The target is a bacterial polymerase nucleotidyl transferase domain-containing protein: MNKKVEIKQIAELIKEKLLINSIFLFGSYAYGNPDSDSDIDLCVVTNDEKRKLDIIREIRKLVMPFIKEPLDLLVYKVDEFNSRAAIKSTLEYKIKNEGILL

The starting design is a 93-residue minibinder: MKFPERKVKVKLKVPSKDIDIKKFAKVLHKSLVSDLQDPVTLYVDGEGNGGYAIEIEVITETDLTEEDLKKLFNDAVEEFMAYERIKKLEENQ

Folding the sequences together gives this model.
């Protein structure tokens, strides 16, 4: 099974069940050479009114049955993400400019 | 502009005596830093009855609570034990 296809299917599940603006794949699966121990790195941007921590916990519970790899999950409100991604030295800038929009 | 900071601390009993406590603490720390995006400190403490406890200290400018930390800890235990079970099954081939 192609891992990027699996990751895209997981992203579609998240978007189907939750109020999501965008999901980026970053890290080794996006711009590196992943191995069998590599984390899946997802950045989720949302307009949902719920607390970020509640959204994080919901995403982890939703996807846990479908992945064997550790999930490195970042969740942002839209304004927060845009503010940080405007600063060239941040991880968010790299995610926005070099990550894979799912 | 800087926002006010505060500490949130909780000490939680690890529910398994057989856990690899060093490995669990590393995984827990990584998970908490990722989920909270705040500085996290862990202290592992041995309890007198043969188990472990972990003290979690977070410095934050958010509405984080002790109950939130308890929920995150419990999630991390569940995930860690699931991954460790899968790894053991694969090694026994």
């Amino acid at each position: 099974m192609n891992k990027k296809v699996e990751i895209k299917q997981i992203a579609e599940l998240i978007k189907e069940k939750l109020l999501i603006n965008s999901i980026f794949l970053f890290g080794s699966y996006a711009y590196g050479n992943p191995d069998s121990d590599s984390d899946i790195d997802l950045c989720v941007v949302t307009n949902d009114e719920k607390r970020k921590l509640d959204i994080i916990r919901e995403i982890r519970k939703l996807v846990m049955p479908f992945i064997k790899e550790p999930l490195d999950l970042l969740v942002y409100k839209v304004d927060e993400f845009n503010s940080r991604a405007a600063i060239k030295s941040t991880l968010e800038y790299k995610i926005k400019n070099e990550g894979i929009l799912l | 502009m800087k926002f006010p900071e505060r500490k949130v601390k909780v000490k939680l009993k690890v529910p398994s005596k057989d856990i690899d406590i060093k490995k669990f603490a590393k995984v827990l720390h990584k998970s908490l830093v990722s989920d909270l995006q705040d500085p996290v400190t862990l202290y592992v403490d041995g309890e007198g009855n043969g188990g472990y406890a972990i003290e979690i200290e977070v410095i934050t400018e958010t509405d984080l609570t002790e109950e939130d930390l308890k929920k995150l800890f419990n999630d991390a235990v569940e995930e860690f034990m699931a991954y460790e079970r899968i790894k053991k099954l694969e090694e026994n081939q």

The site includes a basic stretch of the target, where Arg51, Arg57 and Arg60 lie alongside the hydrophobic Leu53 and Ile56, plus nearby loops and a strand carrying Asp72. The binder's first helix contributes Lys30, Ser34, Asp35 and Leu36. Its loop residue Asp63 and second-helix residue Asp68 pair with target Arg51, while its Asp75 pairs with target Arg57. All structures and outcomes here are computed, not measured. Each design is compared with the reference, meaning the best design so far.

For D63A with K71W, the predicted outcome is a loss of affinity. In the reference, binder Asp63 forms a salt bridge with target Arg51, and Lys71, on the binder's second helix, rests against target Arg57. The mutant cannot be placed reliably on the target, and this design alone cannot separate the two effects.

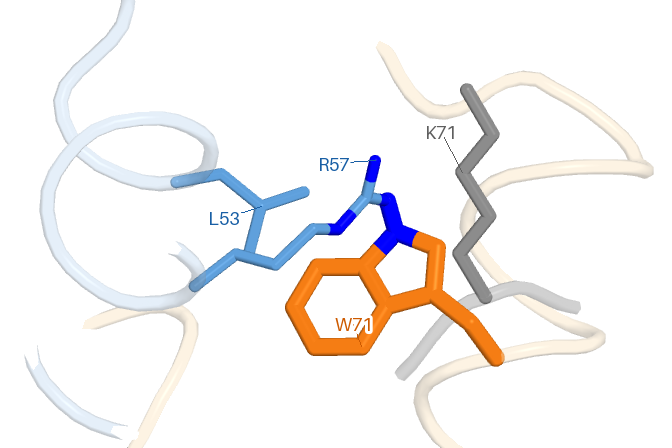
K71W near target Leu53 and Arg57, with the old side chain gray, the new one orange and target residues blue. The close-ups each come from a single predicted structure, whose polar contacts are dashed; the description keeps to bonds found in a majority of the models.

K71W alone comes out as a roughly neutral change in predicted binding. Tryptophan still lies against target Arg57 and removes the pairing of two positive charges, but binder Leu72 loses its contact with that arginine. The mutation is dropped, and the comparison points to D63A as the likely cause of the previous loss.

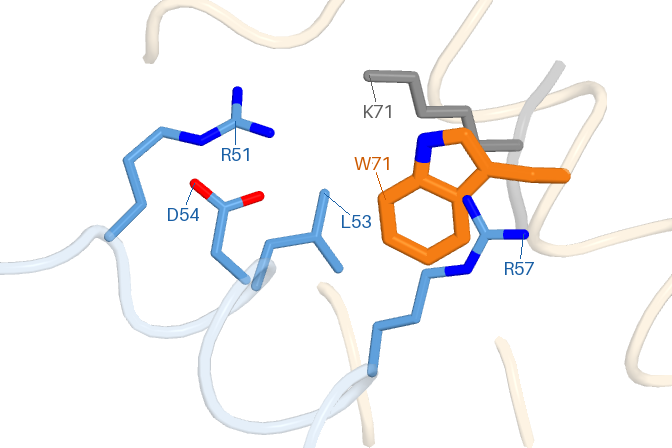
K71W with target Arg51, Leu53, Asp54 and Arg57.

If the binder takes L36Y, L64E and K71R, the complex is expected to form far less readily. These enlarge a side chain touching target Leu53, put a charge in place of a loop leucine, and keep a positive charge beside target Arg57. No dependable complex emerges, so the blame stays unassigned.

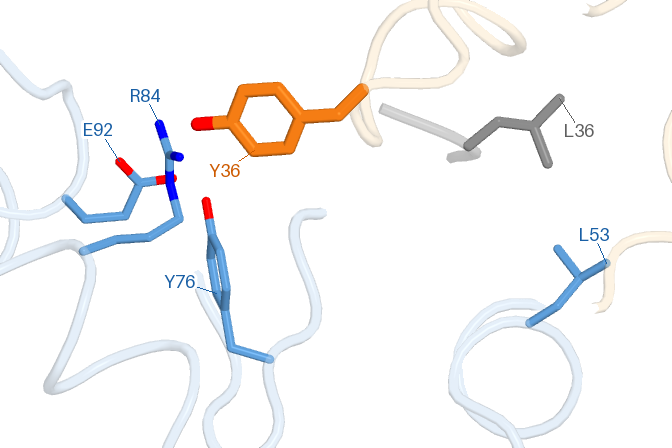
L36Y overlaid on the earlier design's pose, with target Leu53, Tyr76, Arg84 and Glu92.

Once Q37L is in the sequence, predicted affinity is about unchanged. The binder's loop residue Gln37 only brushes target Lys52, Leu74, Tyr76 and Glu80, and leucine finds no lasting partner, so there is apparently little to lose.

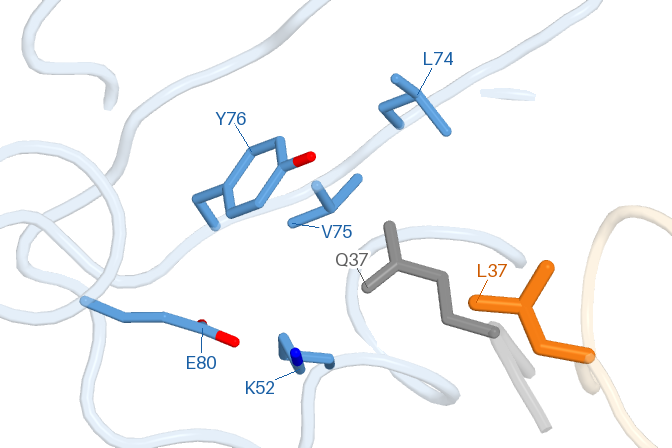
Q37L with target Lys52, Leu74, Tyr76 and Glu80.

The L64A variant shows much poorer modelled binding, with no reliable placement. Binder Leu64 only grazes target Arg51 and Leu53, so its contacts don't explain this. The leucine may instead support the binder loop that presents Asp63.

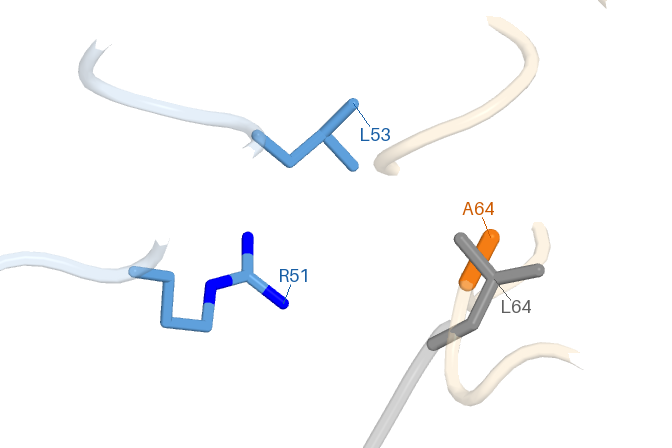
L64A beside target Arg51 and Leu53.

For K71D, the prediction is a gain of affinity, and this design becomes the reference. Aspartate keeps the contact with target Arg57 and turns a like-charge pairing into a salt bridge. Since tryptophan is neutral here, the benefit probably comes from adding the opposite charge more than from removing lysine.

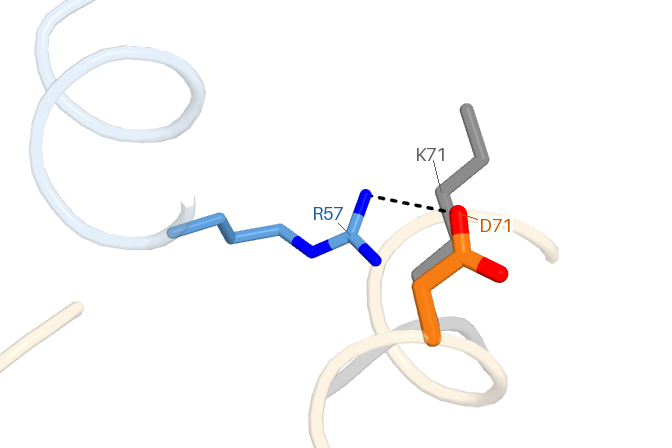
K71D beside target Arg57.

Q37K, A76Q and I86K together amount to a neutral change in the prediction and are not kept. Binder Lys37 skims target Leu73 and Leu74. On the binder's second helix, Gln76 has no stable target partner, and Lys86 only lightly touches the target around Met64 and Lys68.

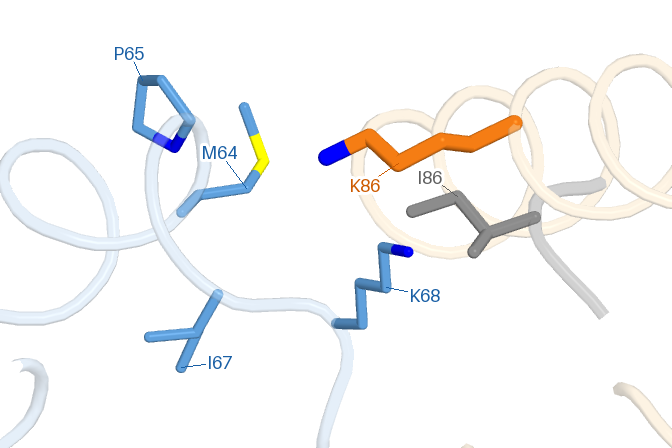
I86K with target Met64, Pro65, Ile67 and Lys68.

If the binder undergoes K7I, the complex is predicted to form far less readily. Lys7 sits on the binder's first strand without a persistent target contact, yet the mutant has no trustworthy bound position. The contacts offer no explanation, though an effect on the binder's fold is possible.

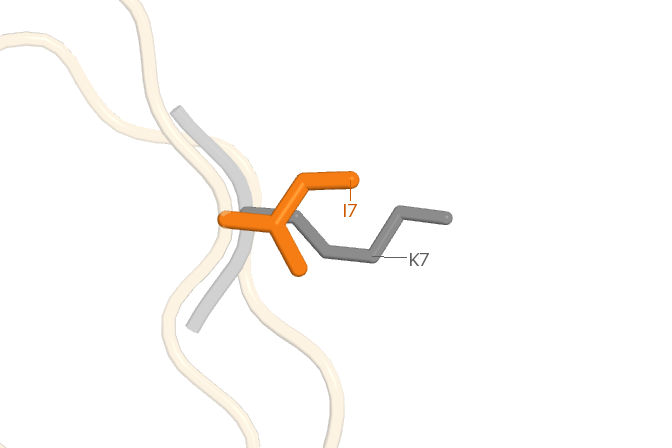
K7I, with no target residue near enough to draw.

With D35A and I86K in the sequence, computed affinity is higher, and both carry forward. Binder position 35 gives up its salt bridge to target Arg60 and stays lightly against Leu53 and Ile56, a hydrophobic patch that may suit alanine. Binder Lys86 now hydrogen bonds to the backbone of target Ile67. Target Asp72 gains a salt bridge to binder Lys30 and loses its hydrogen bond to binder Ser34. Neither mutation is tested alone, so the credit belongs to the pair.

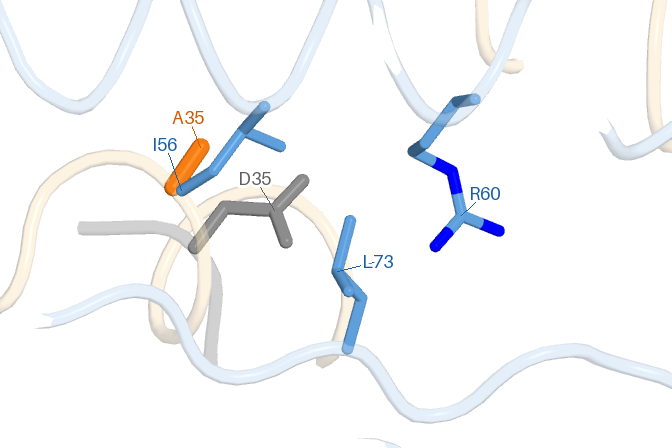
D35A with target Ile56, Arg60 and Leu73.

The variant with V27I, Q37K and D38A shows better predicted binding and becomes the reference. Binder Gln37, which by now hydrogen bonds to target Lys52, gives way to a lysine that bonds to the backbone of target Val75 and lies against Tyr76, despite the nearby positive charge of Lys52. The bond from binder Ser34 to target Asp72 also returns. Binder positions 27 and 38 have no lasting target contact before or after, but may contribute indirectly.

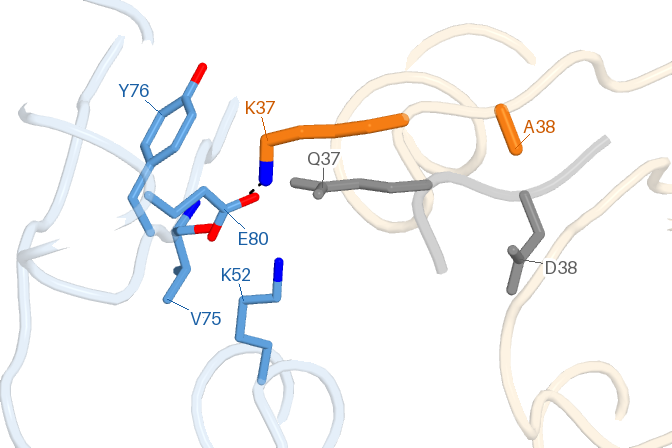
Q37K and D38A with target Lys52, Val75, Tyr76 and Glu80.

For D75Y, the predicted outcome is a large loss of affinity, and the complex can no longer be modelled with confidence. Binder Asp75 forms a salt bridge with target Arg57. Tyrosine removes that charge and adds bulk, either of which could be responsible.

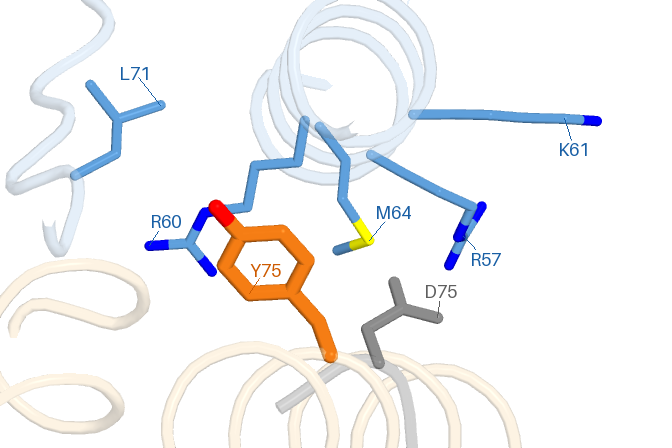
D75Y with target Arg57, Arg60, Lys61 and Met64.

E79R with E90K is a major setback in the prediction. On the binder's second helix, Glu79 pairs with target Arg60 and touches Met64, while binder Glu90 pairs with target Lys68. Reversing both charges plausibly turns attraction into repulsion, although there is no reliable mutant complex to confirm it.

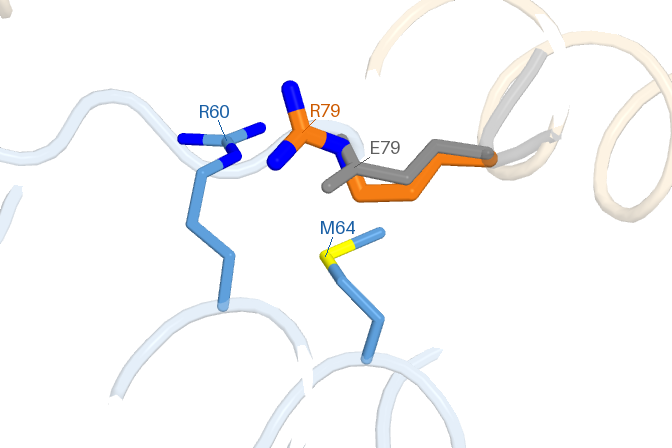
E79R overlaid on the earlier design's pose, with target Arg60 and Met64.

If the binder takes L64F and Y83E, the complex is expected to form much less readily. Phenylalanine grazes target Arg51 and Leu53 just as leucine does. Binder Tyr83 rests on target Lys68 and Pro70, whereas glutamate holds on to neither, and binder Lys30 loses target Asp72. The missing aromatic contact is a suspect, but position 64 is sensitive too.

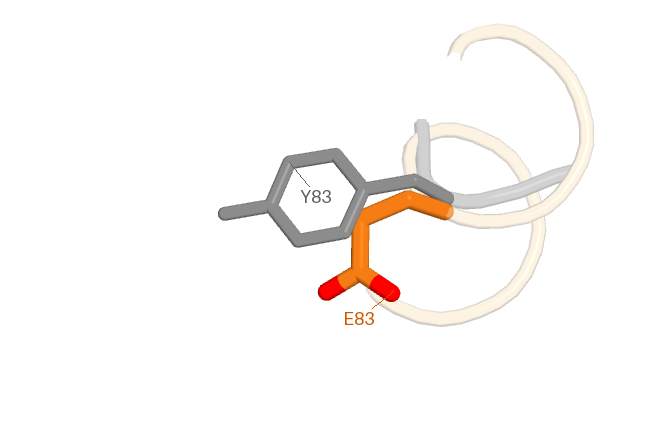
Y83E, with the old binder overlaid on the new pose and no target residue near enough to draw.

Once L64R is in the sequence, modelled affinity is far lower. The arginine makes contact with target Leu53 but brings a positive charge close to target Arg51. Binder Leu36 loses target Leu53, and binder Lys37 loses its bond to target Val75. Repulsion may contribute, but since alanine also fares badly, the common cause may be the loss of leucine's hydrophobic shape.

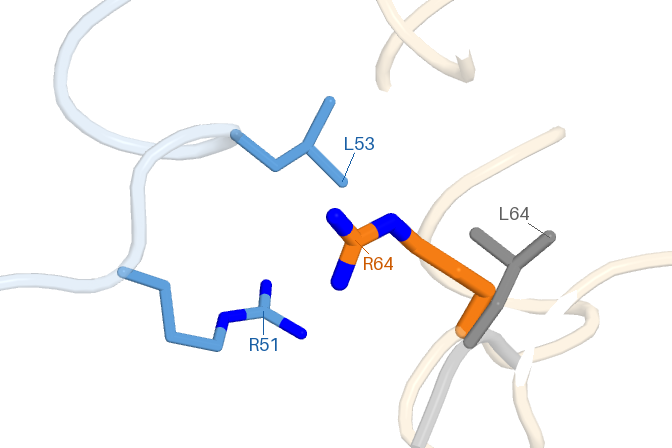
L64R beside target Arg51 and Leu53.

The variant with S31A and E90L shows much poorer predicted binding. Ser31, on the binder's first helix, only brushes target Arg60, while binder Glu90 forms a salt bridge with target Lys68. Neither replacement keeps a stable contact. The lost bridge is the likelier cause, though it is not isolated.

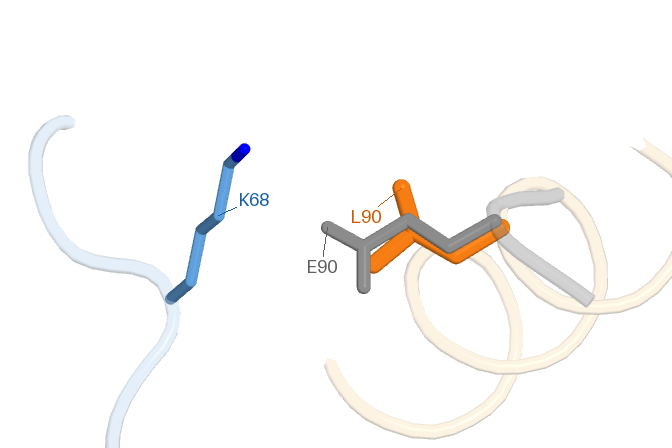
E90L beside target Lys68.

D71A with D75E is a large predicted setback. Binder Glu75 keeps a salt bridge to target Arg57, but Ala71 loses its own and hardly reaches that arginine. Binder Lys30 also loses target Asp72. Arg57 may be best served by two acids, although glutamate's extra length could matter as well.

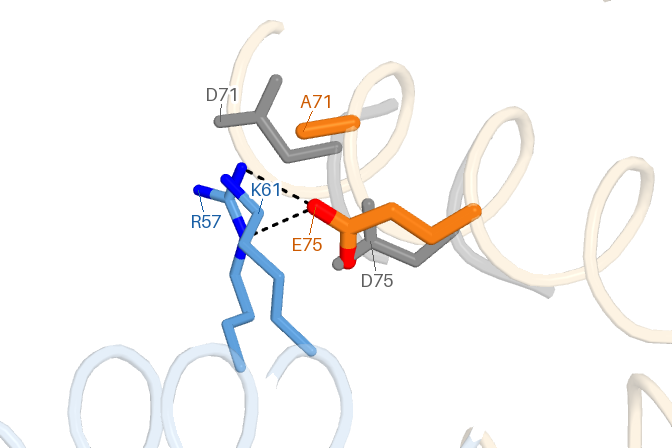
D71A and D75E with target Arg57 and Lys61.

The best design overall carries V27I, D35A, Q37K, D38A, K71D and I86K. It has a confidently modelled interface and is predicted to bind far better than the starting design: MKFPERKVKVKLKVPSKDIDIKKFAKILHKSLVSALKAPVTLYVDGEGNGGYAIEIEVITETDLTEEDLKDLFNDAVEEFMAYERKKKLEENQ

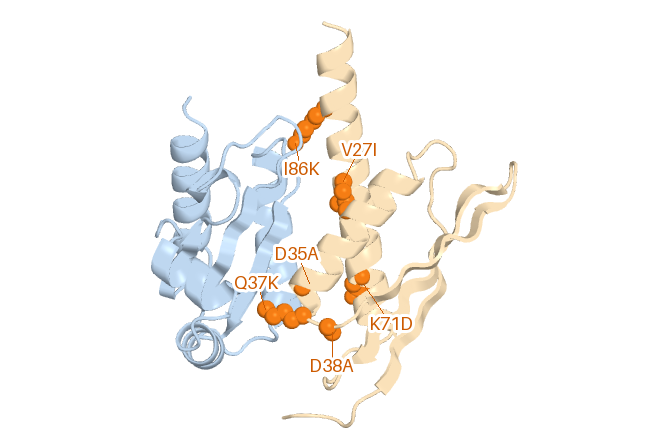
The final complex, with the target pale blue, the binder pale orange and side chains that differ from the start as orange spheres.

The predictions favor a binder that lines up acids against this target's basic residues. That means binder Asp63 and Asp68 for target Arg51, binder Asp71 and Asp75 for target Arg57, binder Glu79 for target Arg60, and binder Glu90 for target Lys68. The two aspartates at Arg57 have the clearest support, because each is tested by a single mutation. Not every salt bridge is needed, as binder Asp35 is lost in a design that improves.

Around those charges, the favored binder sets nonpolar Ala35 and Leu36 against target Ile56 and Leu53, and aromatic Tyr83 against target Lys68 and Pro70. Its Lys30 pairs with target Asp39 and Asp72, its Ser34 also bonds to Asp72, and its Lys87 pairs with target Asp37. Its Lys37 and Lys86 reach the target backbone, though both arrive alongside other mutations.

The predictions argue against removing or reversing the acids of the binder's second helix, and against replacing its Leu64 or making Lys7 an isoleucine. Those last two positions make little or no contact with the target, so a sparse set of contacts does not mean a position is free to change.